# Side-chain changes in a nanobody against a DUF2147 protein

A surface that mixes charged and hydrophobic side chains poses a chemical problem: a binder must cover the nonpolar parts while compensating any polar group it takes out of water. The site considered here, formed by strands and loops of a DUF2147 domain-containing protein from Pseudomonadota, is such a surface. All structures and binding effects below are model predictions, and experiments might show otherwise.

Target: MKNATRATLLALACALLTPAAWAQSAAGTWKTIDDETKQAKALVQISEGADGQLSGRIVKLFNKPDAVCEKCDGANKGKPINGLTIVWGLKKDGEVWNGGEILDPKSGKVYSAKMKLVDGGSKLEVRGFLGVSLLGRTQVWERQ

Starting nanobody: EVQLVESGGGLVQAGGSLRLSCVASGIISRLNDAAWYRQPPGNERDWVATIDGNLILYADSVKGRFTVSRDNAKNTLYLQMNSLEPEDTATYYCWDNDRRIWGQGTLVTVSS

Predicted starting complex, target first:
Amino acid sequence: MKNATRATLLALACALLTPAAWAQSAAGTWKTIDDETKQAKALVQISEGADGQLSGRIVKLFNKPDAVCEKCDGANKGKPINGLTIVWGLKKDGEVWNGGEILDPKSGKVYSAKMKLVDGGSKLEVRGFLGVSLLGRTQVWERQ
Amino acid sequence: EVQLVESGGGLVQAGGSLRLSCVASGIISRLNDAAWYRQPPGNERDWVATIDGNLILYADSVKGRFTVSRDNAKNTLYLQMNSLEPEDTATYYCWDNDRRIWGQGTLVTVSS
């Protein structure tokens, strides 16, 4: 009778040993690189909401840290780029996140977005494209 | 109101060291989220280092040679620059990210 209680506790402990691979997530802080200067451009913090959607906010803008989104539309017009939400609406679909959008604060344009973890999760491949076209730009962000 | 005053610049030989200071003056201010930038002669202002709470980051060109630190009691941000190279010649600026203000800069000249 006393041994049954110990077996129950061991079963609960096994449930706590789920592999960290289930927690493979794009959430975290990511460094972006300017392709022309090869310098750090920004830090983007990606968060997962309660609905499982990813969003991303610029938490540090390295070059021209006082810049504002002059070309943005709507509520983002004239807002500081540092602190701006630039990625939203991404949902996991197999090994990618898609169905979301990304804002380019320099041009004010909004693109359809896809993301995929690469290099063992240390890098995030970010692709922006217009409409249904897959002819877009690909960036690789580095996990911090 | 709040002003940032950089100091510690000067002329130094290649391979040498300098420590820059950035003091927040006026109303007592906390330099919690702050950074160093530099503007080489004839060039744009480039990011050097950031300190934001526990987050510390460096530009690749200074990694391993420069160290940013903060003394909260003195409202002072420091930049320790070691193994200086002529390419480090620039006016160095402090940036307070919370208040979105620049300092006036301090000139660093590295001679070969």

Numbering runs sequentially along each chain and follows no antibody scheme. Each mutant is made from the baseline, the best design so far, and compared with it.

## 1. D33W

This CDR1 change gives a far poorer predicted binder than the starting design. Binder D33 forms a salt bridge with K60, on a target strand. Tryptophan removes the charge and adds bulk, and the model finds no reliable placement for the mutant.

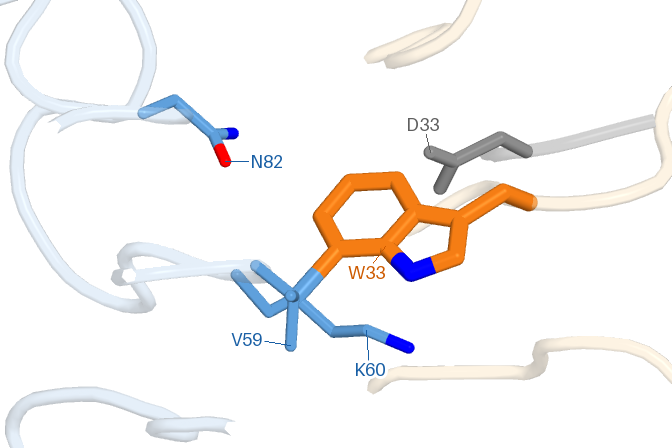
D33W near target V59, K60 and N82, with the old side chain gray, the new one orange and target residues blue. Only one of the repeated predictions is pictured each time, with dashes for its possible hydrogen bonds; the description keeps to bonds found in a majority of the models.

## 2. D52K

With lysine at this CDR2 position, the design ranks far lower. Binder D52 lies against target K60 and also forms a salt bridge with it. The mutant has no dependable pose, plausibly because the two lysines repel each other.

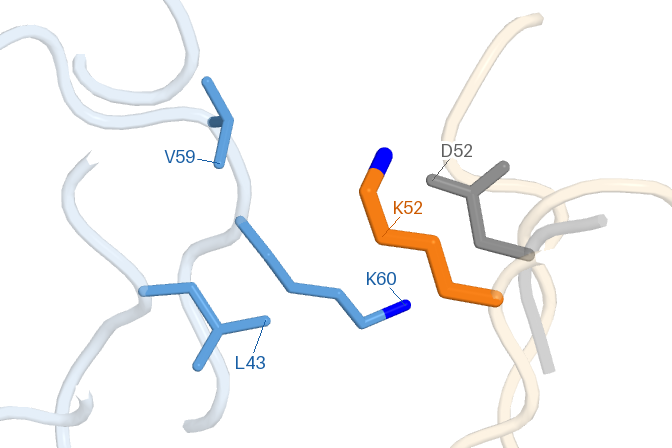
D52K beside target L43, V59 and K60.

## 3. N97K/R100N

Together, these CDR3 changes are predicted to weaken binding greatly. In the baseline, binder N97 hydrogen-bonds to target N82, while binder R100 bonds to the backbone of target D66 and rests against D66 and P80. The mutant's placement is uncertain, and neither change can be blamed alone.

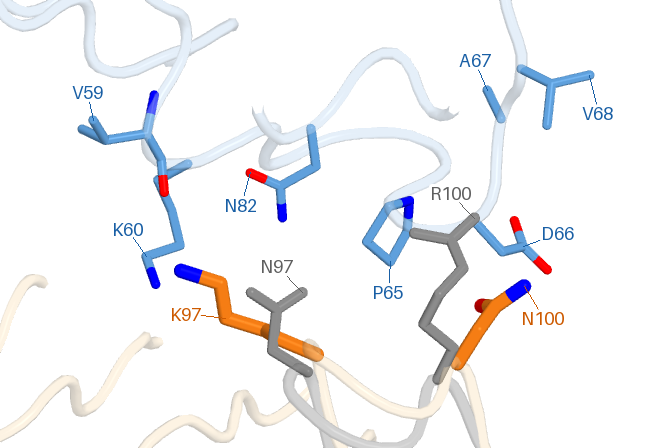
N97K/R100N overlaid on the baseline pose, near target K60, P65, D66 and N82.

## 4. A59K/N97P

By the model, this mutant is much less likely to bind. Binder A59, in CDR2, only grazes target Q39, whereas proline at binder position 97 gives up the amide suited to bonding with target N82. Proline may also distort CDR3, but no trustworthy complex emerges and the two effects remain entangled.

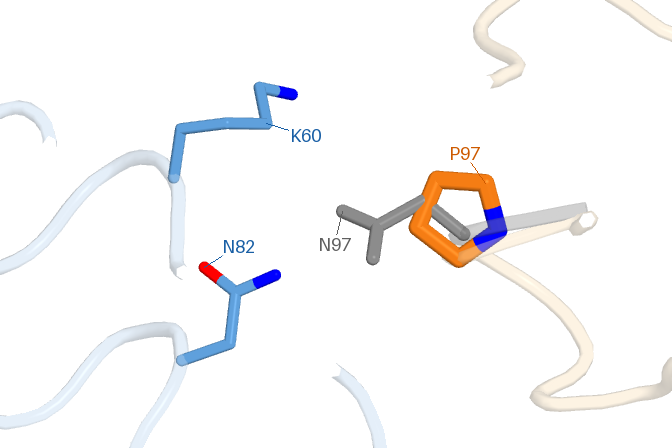
N97P overlaid on the baseline pose, with target K60 and N82.

## 5. D33S

The serine mutant ranks far below the baseline. Serine is small and polar but cannot form the salt bridge with target K60, and the pose becomes unreliable. Bulk alone is therefore unlikely to explain the D33W result.

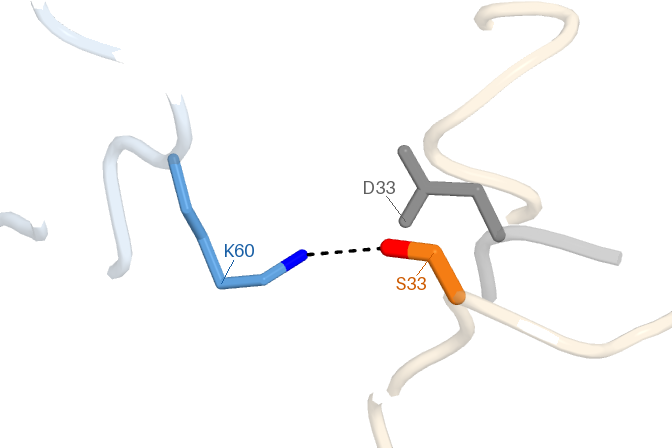
D33S next to target K60.

## 6. D33L

Leucine here makes a much poorer predicted binder, with no well-defined complex. It is branched like aspartate but offers only hydrocarbon to target K60, which suggests that similar shape cannot replace the ion pair.

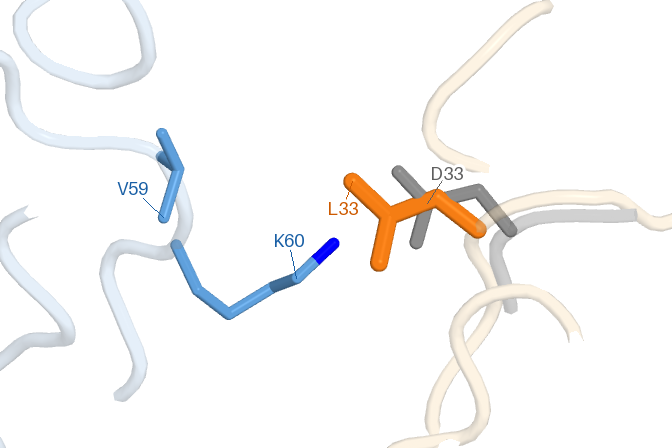
D33L overlaid on the baseline pose, with target V59 and K60.

## 7. D33Q

This change is predicted to weaken binding sharply. Glutamine could in principle accept a hydrogen bond from target K60, yet the model cannot place the mutant with confidence. The feature shared by these varied replacements of binder D33 is the missing negative charge, which is the likeliest cause.

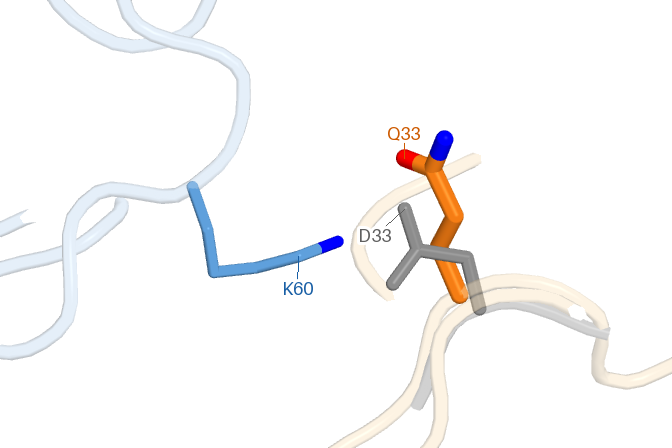
D33Q overlaid on the baseline pose, with target K60.

## 8. N97R

The modelled interface deteriorates severely with arginine. The binder asparagine that bonds to target N82 gives way to a long cation, and no credible pose remains. Repulsion from nearby target K60 is one possible reason.

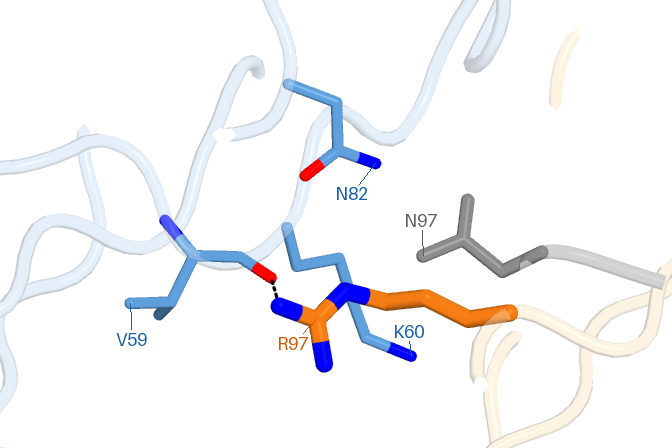
N97R among target V59, K60 and N82.

## 9. D52W

This mutant ranks about level with the starting design, which remains the baseline. Binder W52 loses the salt bridge but still lies against target K60, and it also reaches target L43 and V59. The added nonpolar contact appears to offset the lost charge.

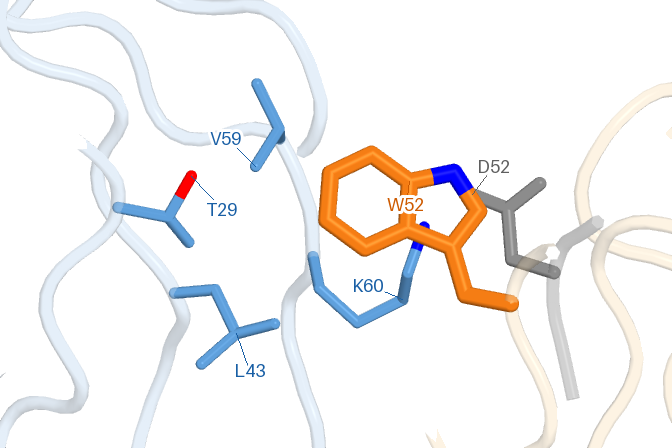
D52W with target T29, L43, V59 and K60.

## 10. N97Y

Tyrosine gives a better predicted binder, which becomes the baseline. In place of the hydrogen bond to target N82, binder Y97 packs against target K60, P65 and N82 and bonds to the backbone of target L61. A neutral ring with a hydroxyl seems to suit this junction of strand and loop, adding contact without arginine's charge.

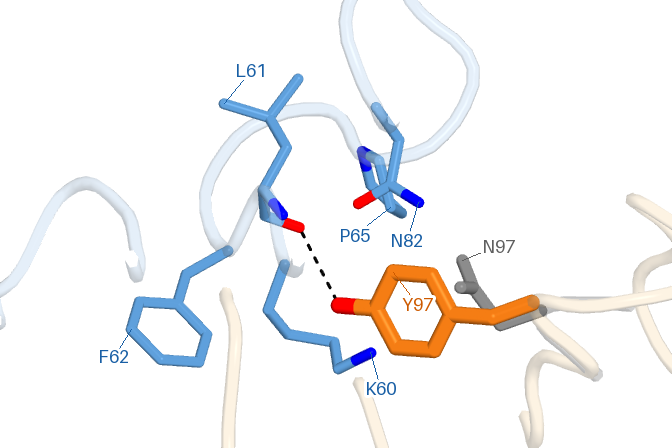
N97Y with target K60, L61, F62, P65 and N82.

## 11. L57K

This CDR2 change leaves the design far less likely to bind, by the model. Binder L57 covers target L43 and F62, whereas the lysine mutant has no convincing placement. Burying a charge against that hydrophobic patch is probably costly, especially with target K31 nearby.

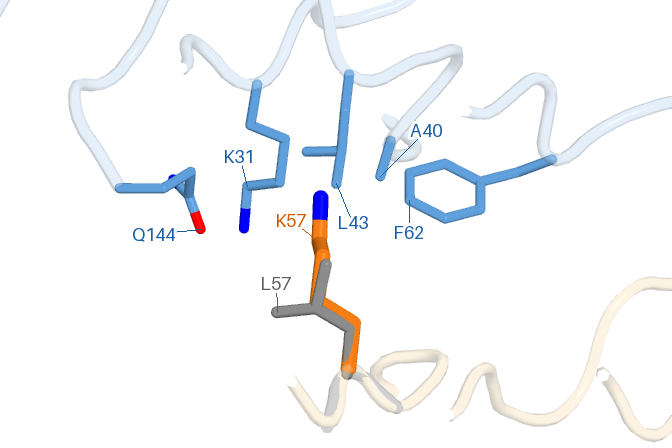
L57K overlaid on the baseline pose, near target K31, L43 and F62.

## 12. D33N/Y97D

The double mutant ranks far lower, and its pose is unresolved. It gives up both the charge that binder D33 pairs with target K60 and the binder Y97 ring that covers target K60, P65 and N82. The new aspartate does not compensate, though each change's share of the loss is unknown.

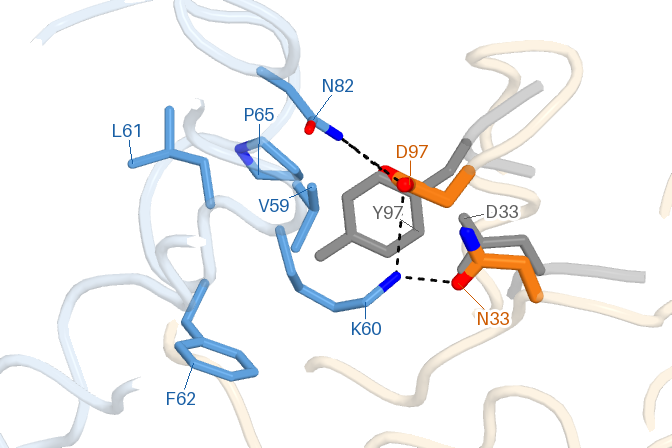
D33N/Y97D near target K60, L61, P65 and N82.

## 13. D52E

Predicted binding is essentially unchanged, so glutamate is not retained. Binder E52 touches target K60 but forms no salt bridge, despite keeping the charge. Elsewhere, binder L57 loses contact with target F62, binder Y97 leaves target P65, and binder K63 approaches the like-charged target K31. These contacts do not explain why the rank holds.

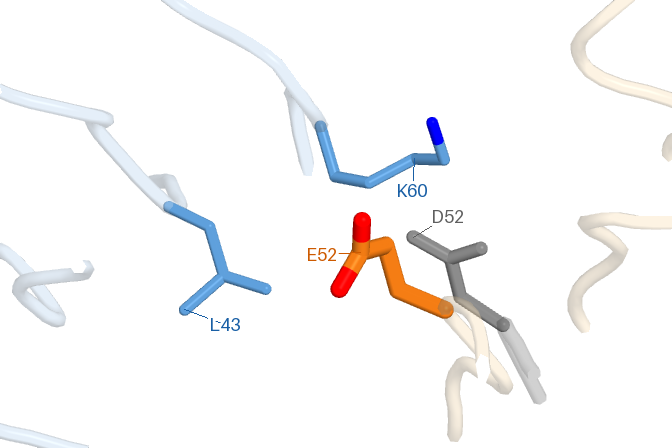
D52E beside target L43 and K60.

## 14. D52Y/R100L

This pair yields a far poorer predicted binder that cannot be placed reliably. Tyrosine removes binder D52's salt bridge with target K60. Leucine lacks binder R100's reach and its side-chain donors for the backbone of target D66. This mutant alone cannot show which loss matters.

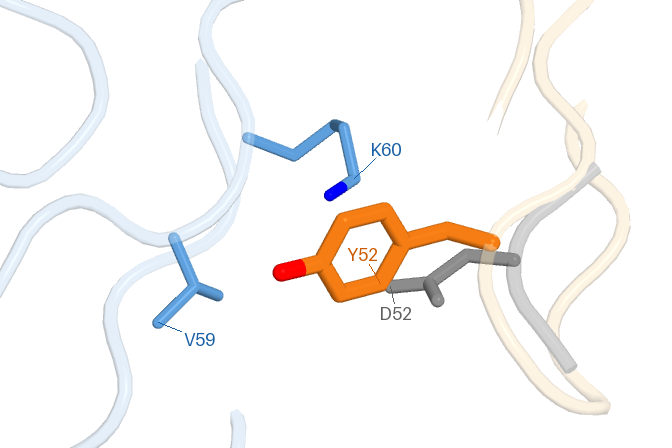
D52Y overlaid on the baseline pose, with target V59 and K60.

## 15. D52Y

Made alone, this change is predicted to strengthen binding, and it joins N97Y in the baseline. Binder Y52 trades the salt bridge for packing across target L43, V59 and K60, plus a hydrogen bond to target Q45. Tryptophan covers the same residues without a gain, so tyrosine's smaller ring or its hydroxyl may make the difference.

Binder E44 also gains a salt bridge with target K64, while binder L57, Y97 and K63 show the same contact shifts as in D52E. The result points to R100L as the damaging change in the previous mutant, at least alongside Y52.

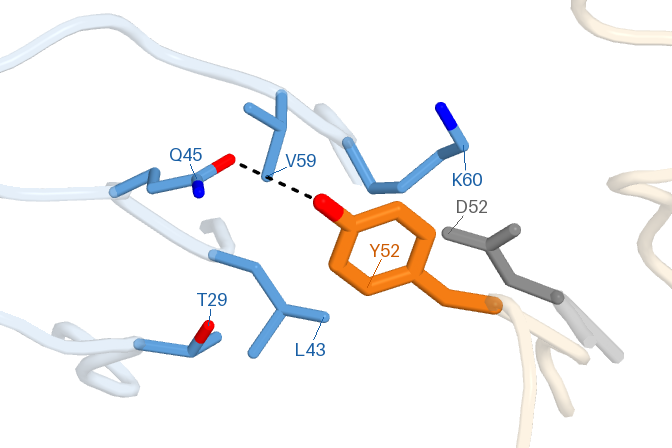
D52Y with target T29, L43, Q45, V59 and K60.

## 16. A34L/L57Y

The modelled interface improves, and both changes are kept. Where binder L57 touches only target L43, Y57 spans target K31, L43, F62 and Q144 and hydrogen-bonds to Q144. Binder Y97 regains target P65, and binder K63 no longer sits close to target K31. Binder position 34, in CDR1, makes no consistent target contact as either residue. The tyrosine offers the more visible explanation, but an indirect contribution from L34 cannot be excluded.

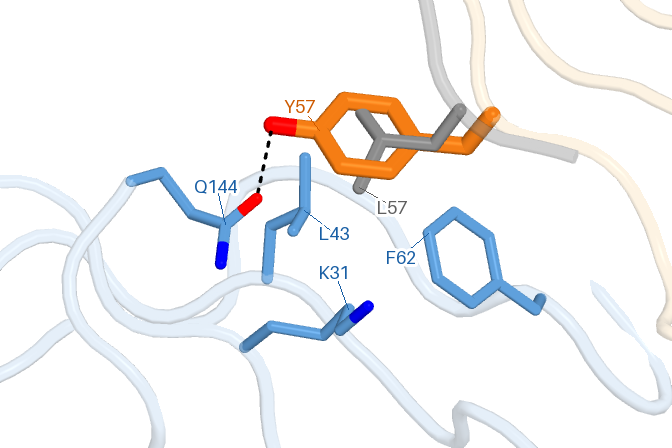
L57Y with target K31, L43, F62 and Q144.

## What the target asks of a binder

The best design overall carries A34L/D52Y/L57Y/N97Y. It ranks far higher than the start, and its interface is predicted with confidence.

Final nanobody: EVQLVESGGGLVQAGGSLRLSCVASGIISRLNDLAWYRQPPGNERDWVATIYGNLIYYADSVKGRFTVSRDNAKNTLYLQMNSLEPEDTATYYCWDYDRRIWGQGTLVTVSS

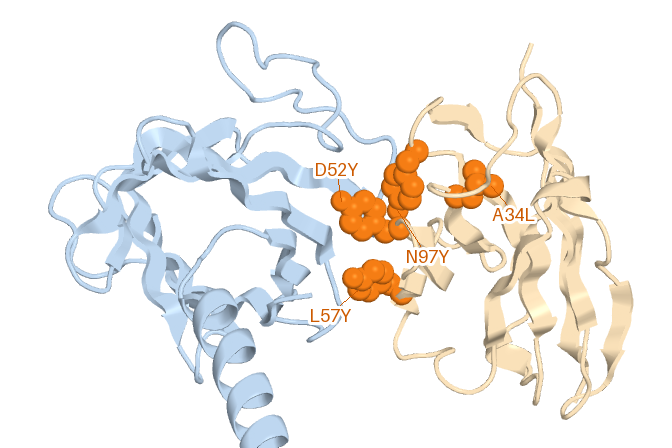
The final complex, with the target pale blue, the binder pale orange and the side chains that differ from the start as orange spheres.

The predictions favor surrounding target K60 with an aspartate at binder position 33 and tyrosines at 52 and 97. The acid pairs with the lysine's charge, while the rings pack against it and its neighbors. Binder Y52's bond to target Q45 is absent from the final complex, so packing is its more consistent role. Tyrosine at binder position 57, tested only together with L34, covers target L43 and F62.

Along the target loop, the model favors keeping binder R100 against the D66 backbone. Binder Y37, W47, W95 and W102 together cover target F62, P65 and D66, although no mutant tests their importance.

The predictions argue against removing the charge of binder D33, replacing R100, or placing a cation at binder position 52, 57 or 97, near the target's lysines. They favor keeping the D33 salt bridge and building around it with neutral aromatic side chains that can also form hydrogen bonds.